User: What surface does this nanobody cover on its target, a NucA/NucB deoxyribonuclease domain-containing protein from Actinomycetes?

Target sequence: MKYPETAQHVEEAQSGISWRGEERREQQQPSDLTIDRDGASENRKQSLHGIPTRGAEKLDRDEYPPAMFEEGGLGASVKYIDRSDNRGAGSSMKGQLTGLDNGEHVTVVTG

Starting nanobody: QVQLQESGGGLVQAGGSLRLSCAASGNIFSSNSFGWYRQAPGKEREFVAAINPGEITLYADSVKGRFTISRDNAKNTVYLQMNSLKPEDTAVYYCASLENDYWGQGTQVTVSS

Predicted structure:
């Protein structure tokens, strides 16, 4: 498995374990998502608010649902994961969605 | 250069199953995402499913719960297991390497009522 920390975060979030940085919360995130690339910047601003960067430790703030979906943003799970894992998985997700438009639905499944 | 070859298509009755295979070029397989798309006569090509190197998978609503995409890195092969097939699943199915924008020639799937 090439992106194990991203996969674990998705599985946790879909099973009812969400994050606010290092803080665990009992909150389930949806697996059925709607593409909304235009809302991504605002979603990221809302989800990451109050969660400091940890770039010196080579950690990124991974979001589930991702900001490019309507279901992202406020209330999304935000977990610190390895930077290389997060950026590889993020780039891969953009590729997986090639040719899909805003408003289209996908279901995200792990493993 | 990536080359993709689909196989496993054919004629099947509604409610039946098929497994499509997509054999891909060697060393870049494990780092690439792959997708299945389909095109019925007179319609635009539509997304079916995708899988990334981390094995996170995406499915279109129309196939969710019926189709499963998977990959075997040892065989450099992507699969699409299609269950509970319907006449509206009739199409040419294409495999694509998403990072490289390479496409296979397609394999015909025909589902009879």

Model: It covers a helix, a neighbouring strand and the target's N-terminus. The binder's CDR2 pairs its backbone with target Thr107 and Val109 on the strand and reaches Lys2 and Tyr3. All three CDRs meet the target helix around Ser92, Gly95 and Gln96. Numbering is sequential along each chain, without an antibody scheme. All structures and binding effects here are computed, not measured.

User: Would E99L hurt the binder's grip?

Model: Yes, predicted binding weakens sharply. Glu99 in CDR3 only grazes target Ser92, yet with leucine the binder has no reliable placement. So faint a contact does not explain the loss.

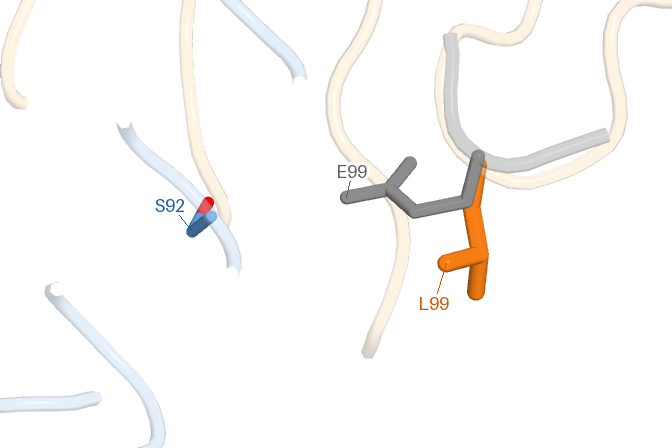
E99L beside target Ser92, with the old side chain gray, the new one orange and the target's residues blue. Here and below, any dashes link polar atoms that lie close in one sampled model; the text counts only contacts that most of the models share.

User: Is L58P an upgrade?

Model: No, a large predicted downgrade. Leu58 in CDR2 nestles against target Met93, Gln96, Leu97 and Val108, bridging helix and strand. Proline gives no dependable complex, perhaps because it fills less space and distorts the paired backbone.

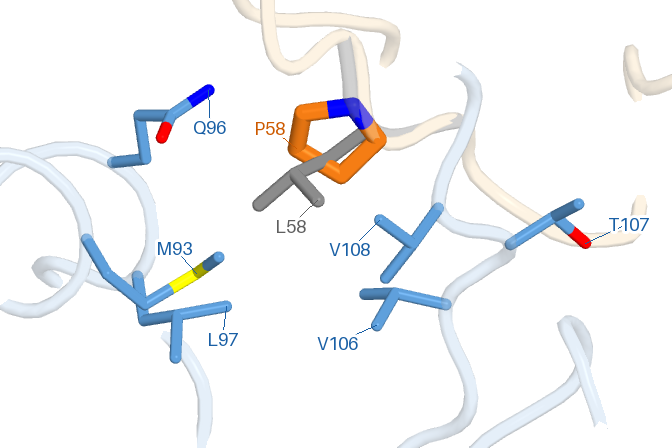
L58P laid onto the earlier pose, near target Met93, Gln96, Leu97 and Val108.

User: Does G54P improve, impair or maintain binding?

Model: It likely impairs it severely. Gly54 in CDR2 brushes target Met1, Lys2 and Tyr3, while the variant has no clear binding position. This turn may need glycine's flexibility.

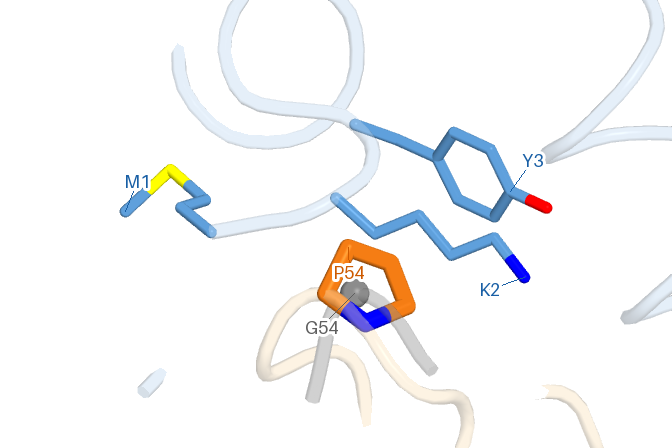
G54P beside target Met1, Lys2 and Tyr3.

User: Does E99H make the association less stable?

Model: Yes, much less stable in the prediction. A mostly neutral ring replaces the binder's carboxylate near target Ser92, and no convincing complex emerges.

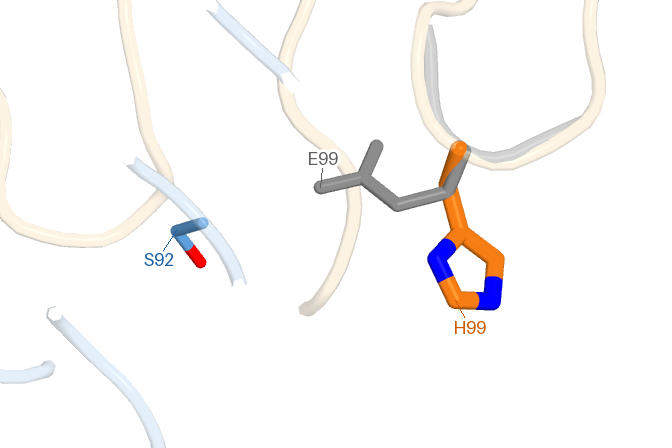
E99H beside target Ser92.

User: Which way does E99N shift affinity?

Model: Predicted affinity drops steeply. Asparagine keeps the position near target Ser92 polar, but the binder's placement is again uncertain. Leucine, histidine and asparagine all remove the negative charge, so that may matter, although no salt bridge accounts for it.

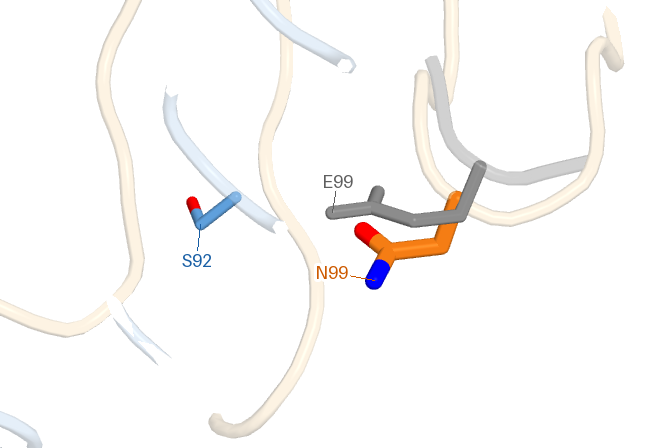
E99N beside target Ser92.

User: Would I56D loosen the binder's hold?

Model: Yes, it is expected to loosen it greatly. Ile56 in CDR2 hydrogen-bonds through its backbone to target Gln96, whereas the variant has no trustworthy pose. A charge probably suits the largely nonpolar surroundings poorly.

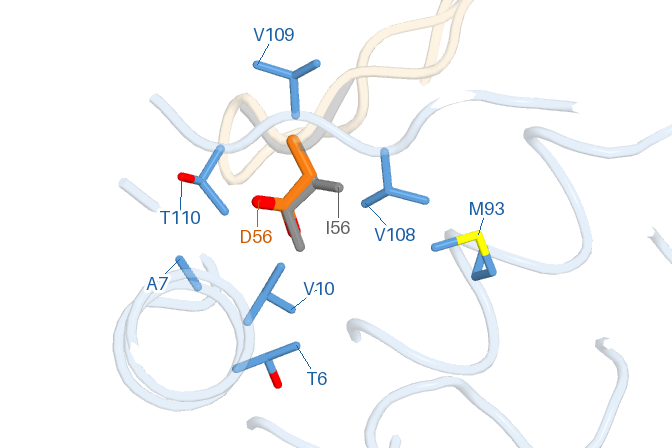
I56D laid onto the earlier pose, near target Thr6, Ala7, Met93 and Val108.

User: Is L98F an upgrade?

Model: No, a major computed downgrade. Like leucine, phenylalanine at this CDR3 position rests on target Gly95 and Gln96. However, binder Ser33 and Asn52 lose their hydrogen bonds to target Ser92, and binder Leu58 leaves target Met93. The larger ring may nudge the binder out of position.

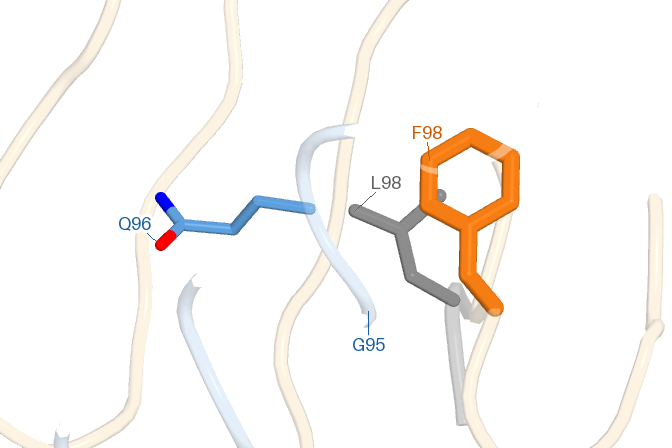
L98F against target Gly95 and Gln96.

User: Estimate what L98I does to binding.

Model: It likely improves it, and this variant becomes the working design. Isoleucine still rests on target Gly95 and Gln96, and binder Gly54 gains a backbone hydrogen bond with target Lys2. Binder Tyr37 loses its bond to target Thr98, and binder Leu58 its contact with target Met93. The same volume, branched differently, may sit better on the helix.

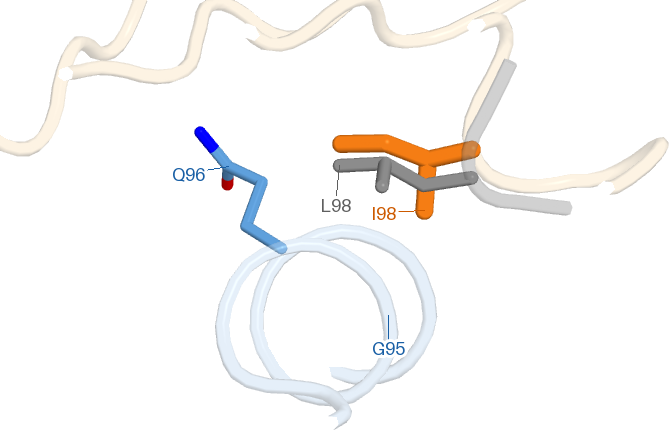
L98I against target Gly95 and Gln96.

User: Does L58M destabilize that design's association?

Model: Yes, modelled stability falls sharply. Methionine keeps leucine's contacts with target Gln96, Leu97 and Val108 and adds Met93, while binder Asn52 gains a hydrogen bond to target Gln96. But binder Pro53 and Gly54 lose their backbone bonds with target Lys2, suggesting that the longer side chain displaces the loop.

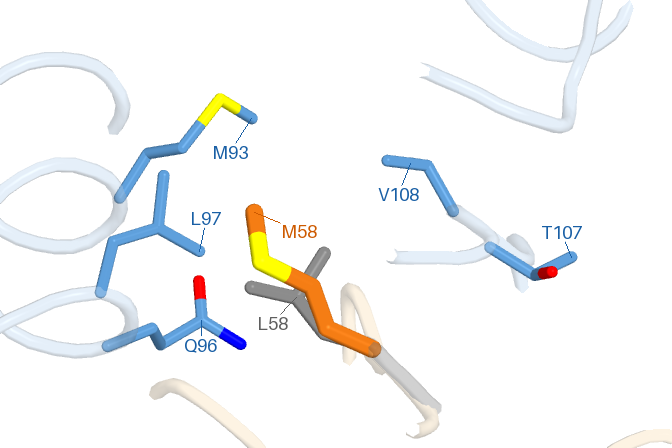
L58M among target Met93, Gln96, Leu97 and Val108.

User: Predict how G54A shifts affinity.

Model: Downward, likely by a lot. Binder Gly54 now bonds to the backbone of target Lys2, and adding just a methyl group leaves the complex unresolved. As with proline, the turn seems to need a shape that glycine adopts most easily.

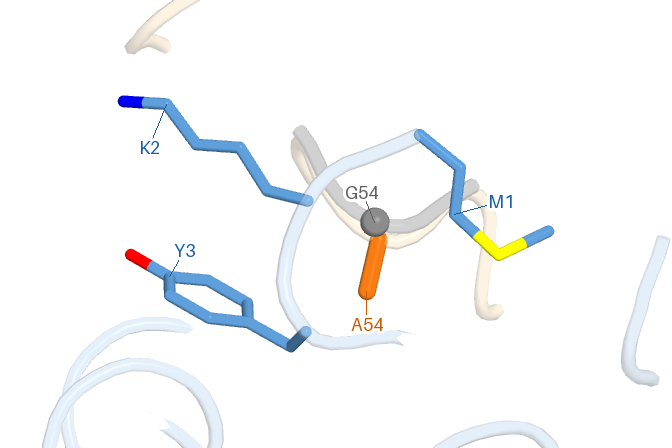
G54A beside target Met1, Lys2 and Tyr3.

User: Would E55F hurt the grip?

Model: No, predicted binding improves, so the replacement joins L98I in the working design. Glu55 in CDR2 hardly reaches target Val109 and Gly111. Phenylalanine lies against target Met1 and makes a backbone hydrogen bond with target Gly111. Engaging both ends of the target chain apparently outweighs losing the bond between binder Gly54 and target Lys2.

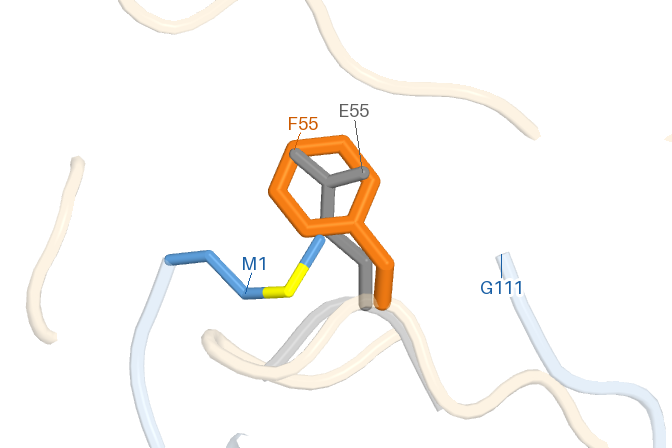
E55F with target Met1 and Gly111.

User: Is S33V an upgrade?

Model: No, a predicted downgrade. Ser33 in CDR1 hydrogen-bonds to target Ser92, whereas valine can only press against Ser92 and Gln96. Binder Ala50 and Asn52 gain helix contacts, but binder Ile98 slides from target Gly95 and Gln96 to Thr98. The hydroxyl seems more useful than the added packing.

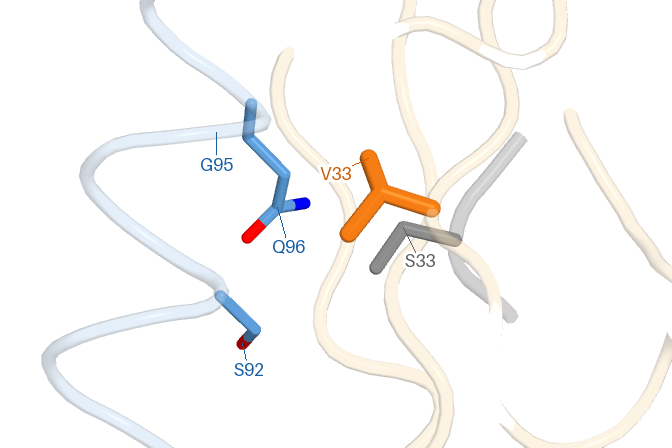
S33V beside target Ser92, Gly95 and Gln96.

User: Does I56V improve, impair or maintain binding?

Model: It likely impairs it greatly. Binder Ile56 has a backbone bond to target Gln96, and valine yields no credible arrangement. Together with aspartate, this suggests that the site needs both nonpolar character and isoleucine's reach.

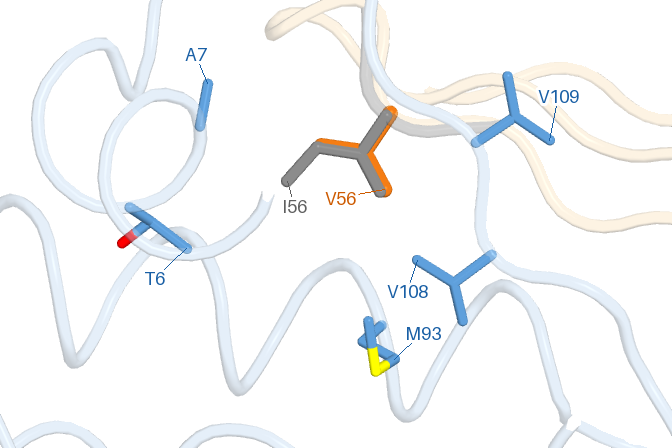
I56V near target Thr6, Ala7, Met93 and Val108.

User: Does P53N make the association less stable?

Model: Yes, far less stable as modelled. Pro53 in CDR2 leans on target Lys2 and Tyr3 and bonds to the Lys2 backbone. With asparagine the placement becomes unreliable, possibly because proline's rigid ring shapes the turn.

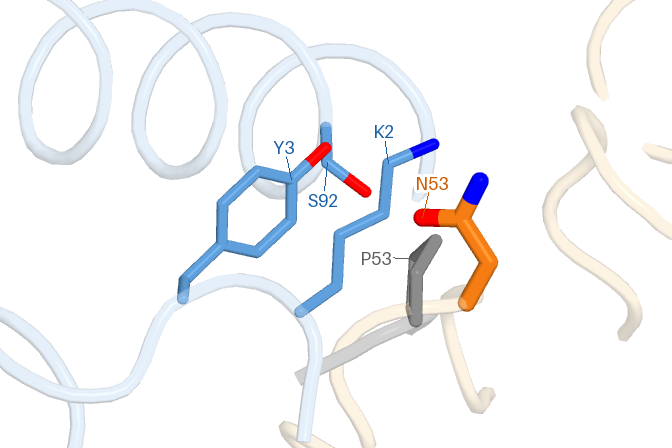
P53N near target Lys2, Tyr3 and Ser92.

User: In which direction does T57I move affinity?

Model: Predicted affinity rises strongly, and the working design takes on T57I. Thr57 in CDR2 bonds to the backbone of target Val109 through both its backbone and its hydroxyl. Isoleucine keeps the backbone pairing and trades the hydroxyl bond for nonpolar contact, which probably suits that valine. Binder Asn52, Phe55 and Ile56 also gain packing against target Ser92, Gly111 and Thr6, respectively.

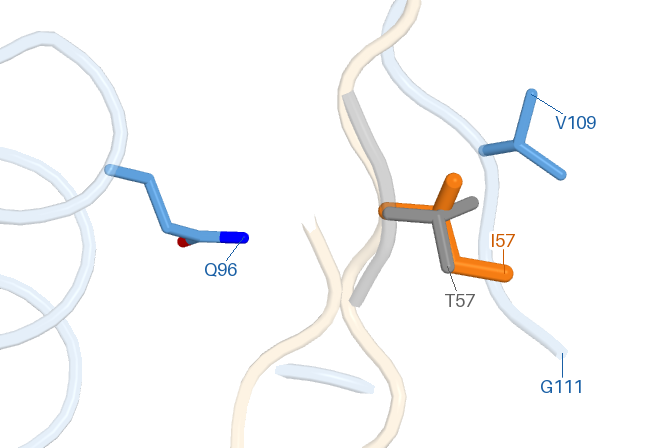
T57I with target Gln96, Val109 and Gly111.

User: Would I98Y weaken the binder's hold?

Model: Yes, the computed loss is large. Tyrosine keeps isoleucine's contact with target Gly95, but leaves Gln96 for Ser92 and a hydrogen bond to the Ser91 backbone. Binder Asn52 loses hold of target Tyr3 and Ser92. Like phenylalanine, this ring seems too bulky to leave neighbouring bonds intact.

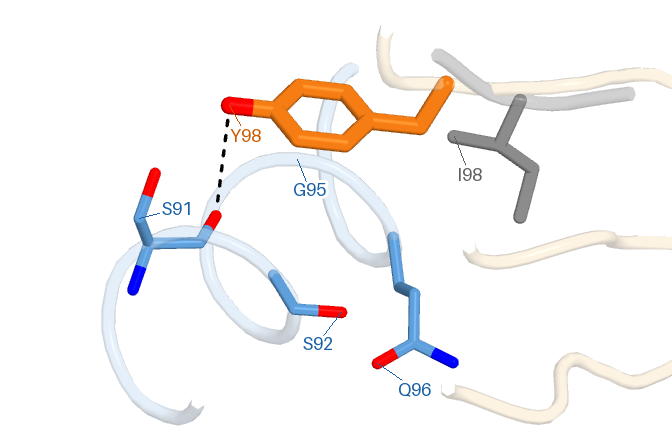
I98Y beside target Ser91, Ser92, Gly95 and Gln96.

User: Is N52T an upgrade?

Model: No, a steep predicted downgrade. Asn52 in CDR2 touches target Tyr3 and Gln96 and hydrogen-bonds to Ser92, while threonine merely skims Ala89 and Ser92. Binder Pro53 and Ile56 also lose their bonds to target Lys2 and Gln96. Threonine is probably too short to brace the loop.

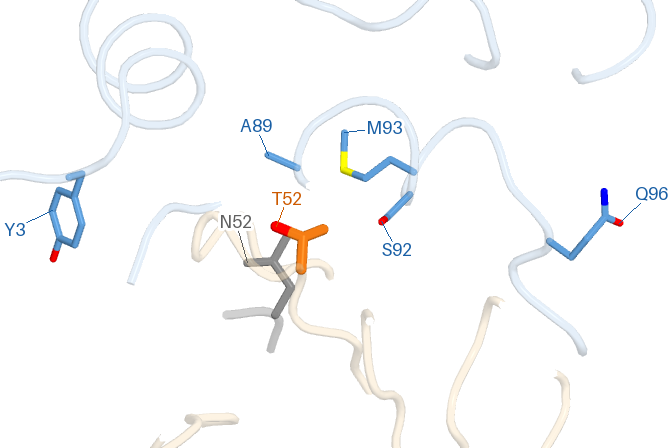
N52T near target Tyr3, Ala89, Ser92 and Gln96.

User: Estimate the effect of I57Y on binding.

Model: It likely impairs it heavily. Tyrosine retains isoleucine's contacts with target Val109 and extends to Thr110 and Gly111. Yet binder Asn52 and Pro53 leave target Tyr3, and Pro53 loses its bond to target Lys2. Accommodating the ring may pull CDR2 off the target's N-terminus.

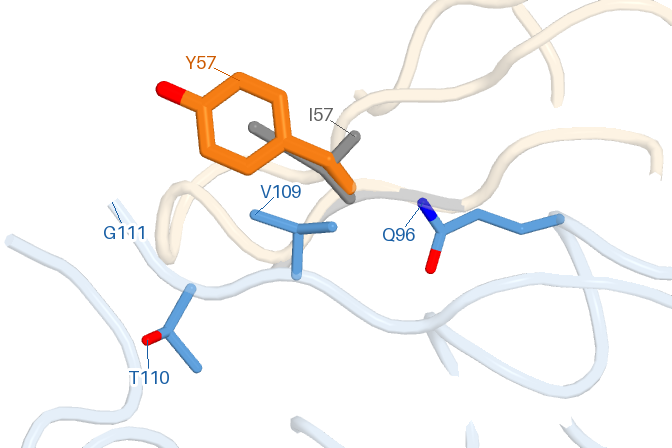
I57Y along target Val109, Thr110 and Gly111.

User: Does L58H destabilize the association?

Model: Yes, it is expected to become much less stable. Histidine keeps target Leu97, reaches Met93 and hydrogen-bonds to Gln96, but gives up leucine's contact with Val108. Binder Pro53 and Phe55 also leave target Tyr3 and Met1. A polar ring probably fits this greasy spot poorly.

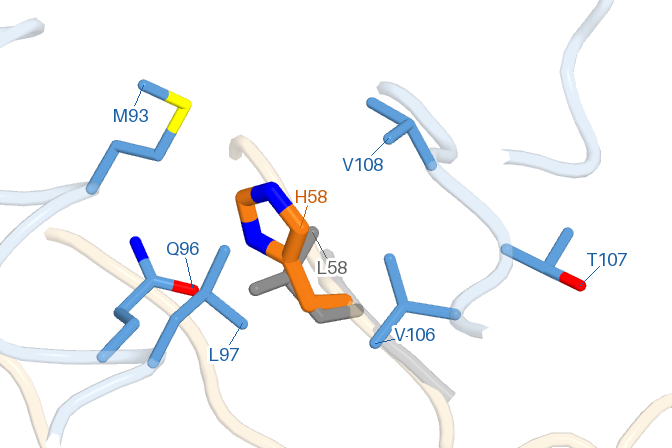
L58H among target Met93, Gln96, Leu97 and Val108.

User: Which design comes out best?

Model: The one carrying E55F, T57I and L98I, predicted to bind far better than the starting nanobody, with a confidently modelled interface.

Its sequence: QVQLQESGGGLVQAGGSLRLSCAASGNIFSSNSFGWYRQAPGKEREFVAAINPGFIILYADSVKGRFTISRDNAKNTVYLQMNSLKPEDTAVYYCASIENDYWGQGTQVTVSS

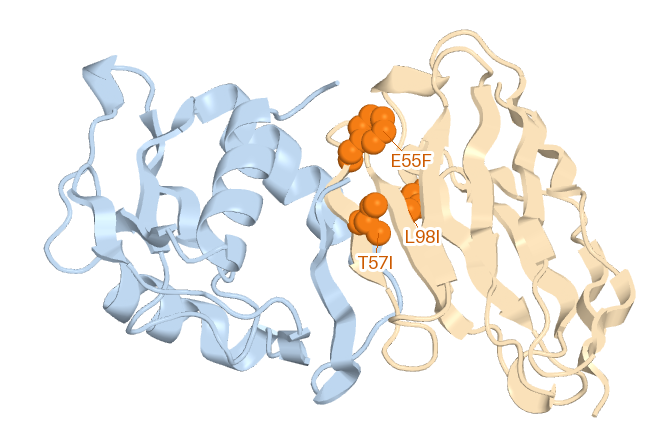
The final complex, with the target pale blue, the binder pale orange, and E55F, T57I and L98I as orange spheres.

User: What does this target want from a binder?

Model: The predictions favor an interface carried by CDR2, with binder Ile57 and Tyr59 paired to the target strand at Val109 and Thr107. They favor nonpolar side chains of particular shapes: binder Phe55 on target Met1, Ile56 on target Thr6 and Ala7, Ile57 on target Val109, Leu58 between helix and strand, and Ile98 on target Gly95 and Gln96.

They also favor keeping the binder's Pro53–Gly54 turn, its small polar Ser33 and Asn52 at target Ser92, and its Glu99, whose role is unexplained. Framework Lys64 keeps a salt bridge to target Asp32, though no variant tests it.

In the binder, they disfavor aromatic rings at 57 and 98, shorter side chains at 52 and 56, and proline, methionine or histidine at 58. Extra local contact tends not to pay when it loosens the hold on the target's Ser92 or N-terminus.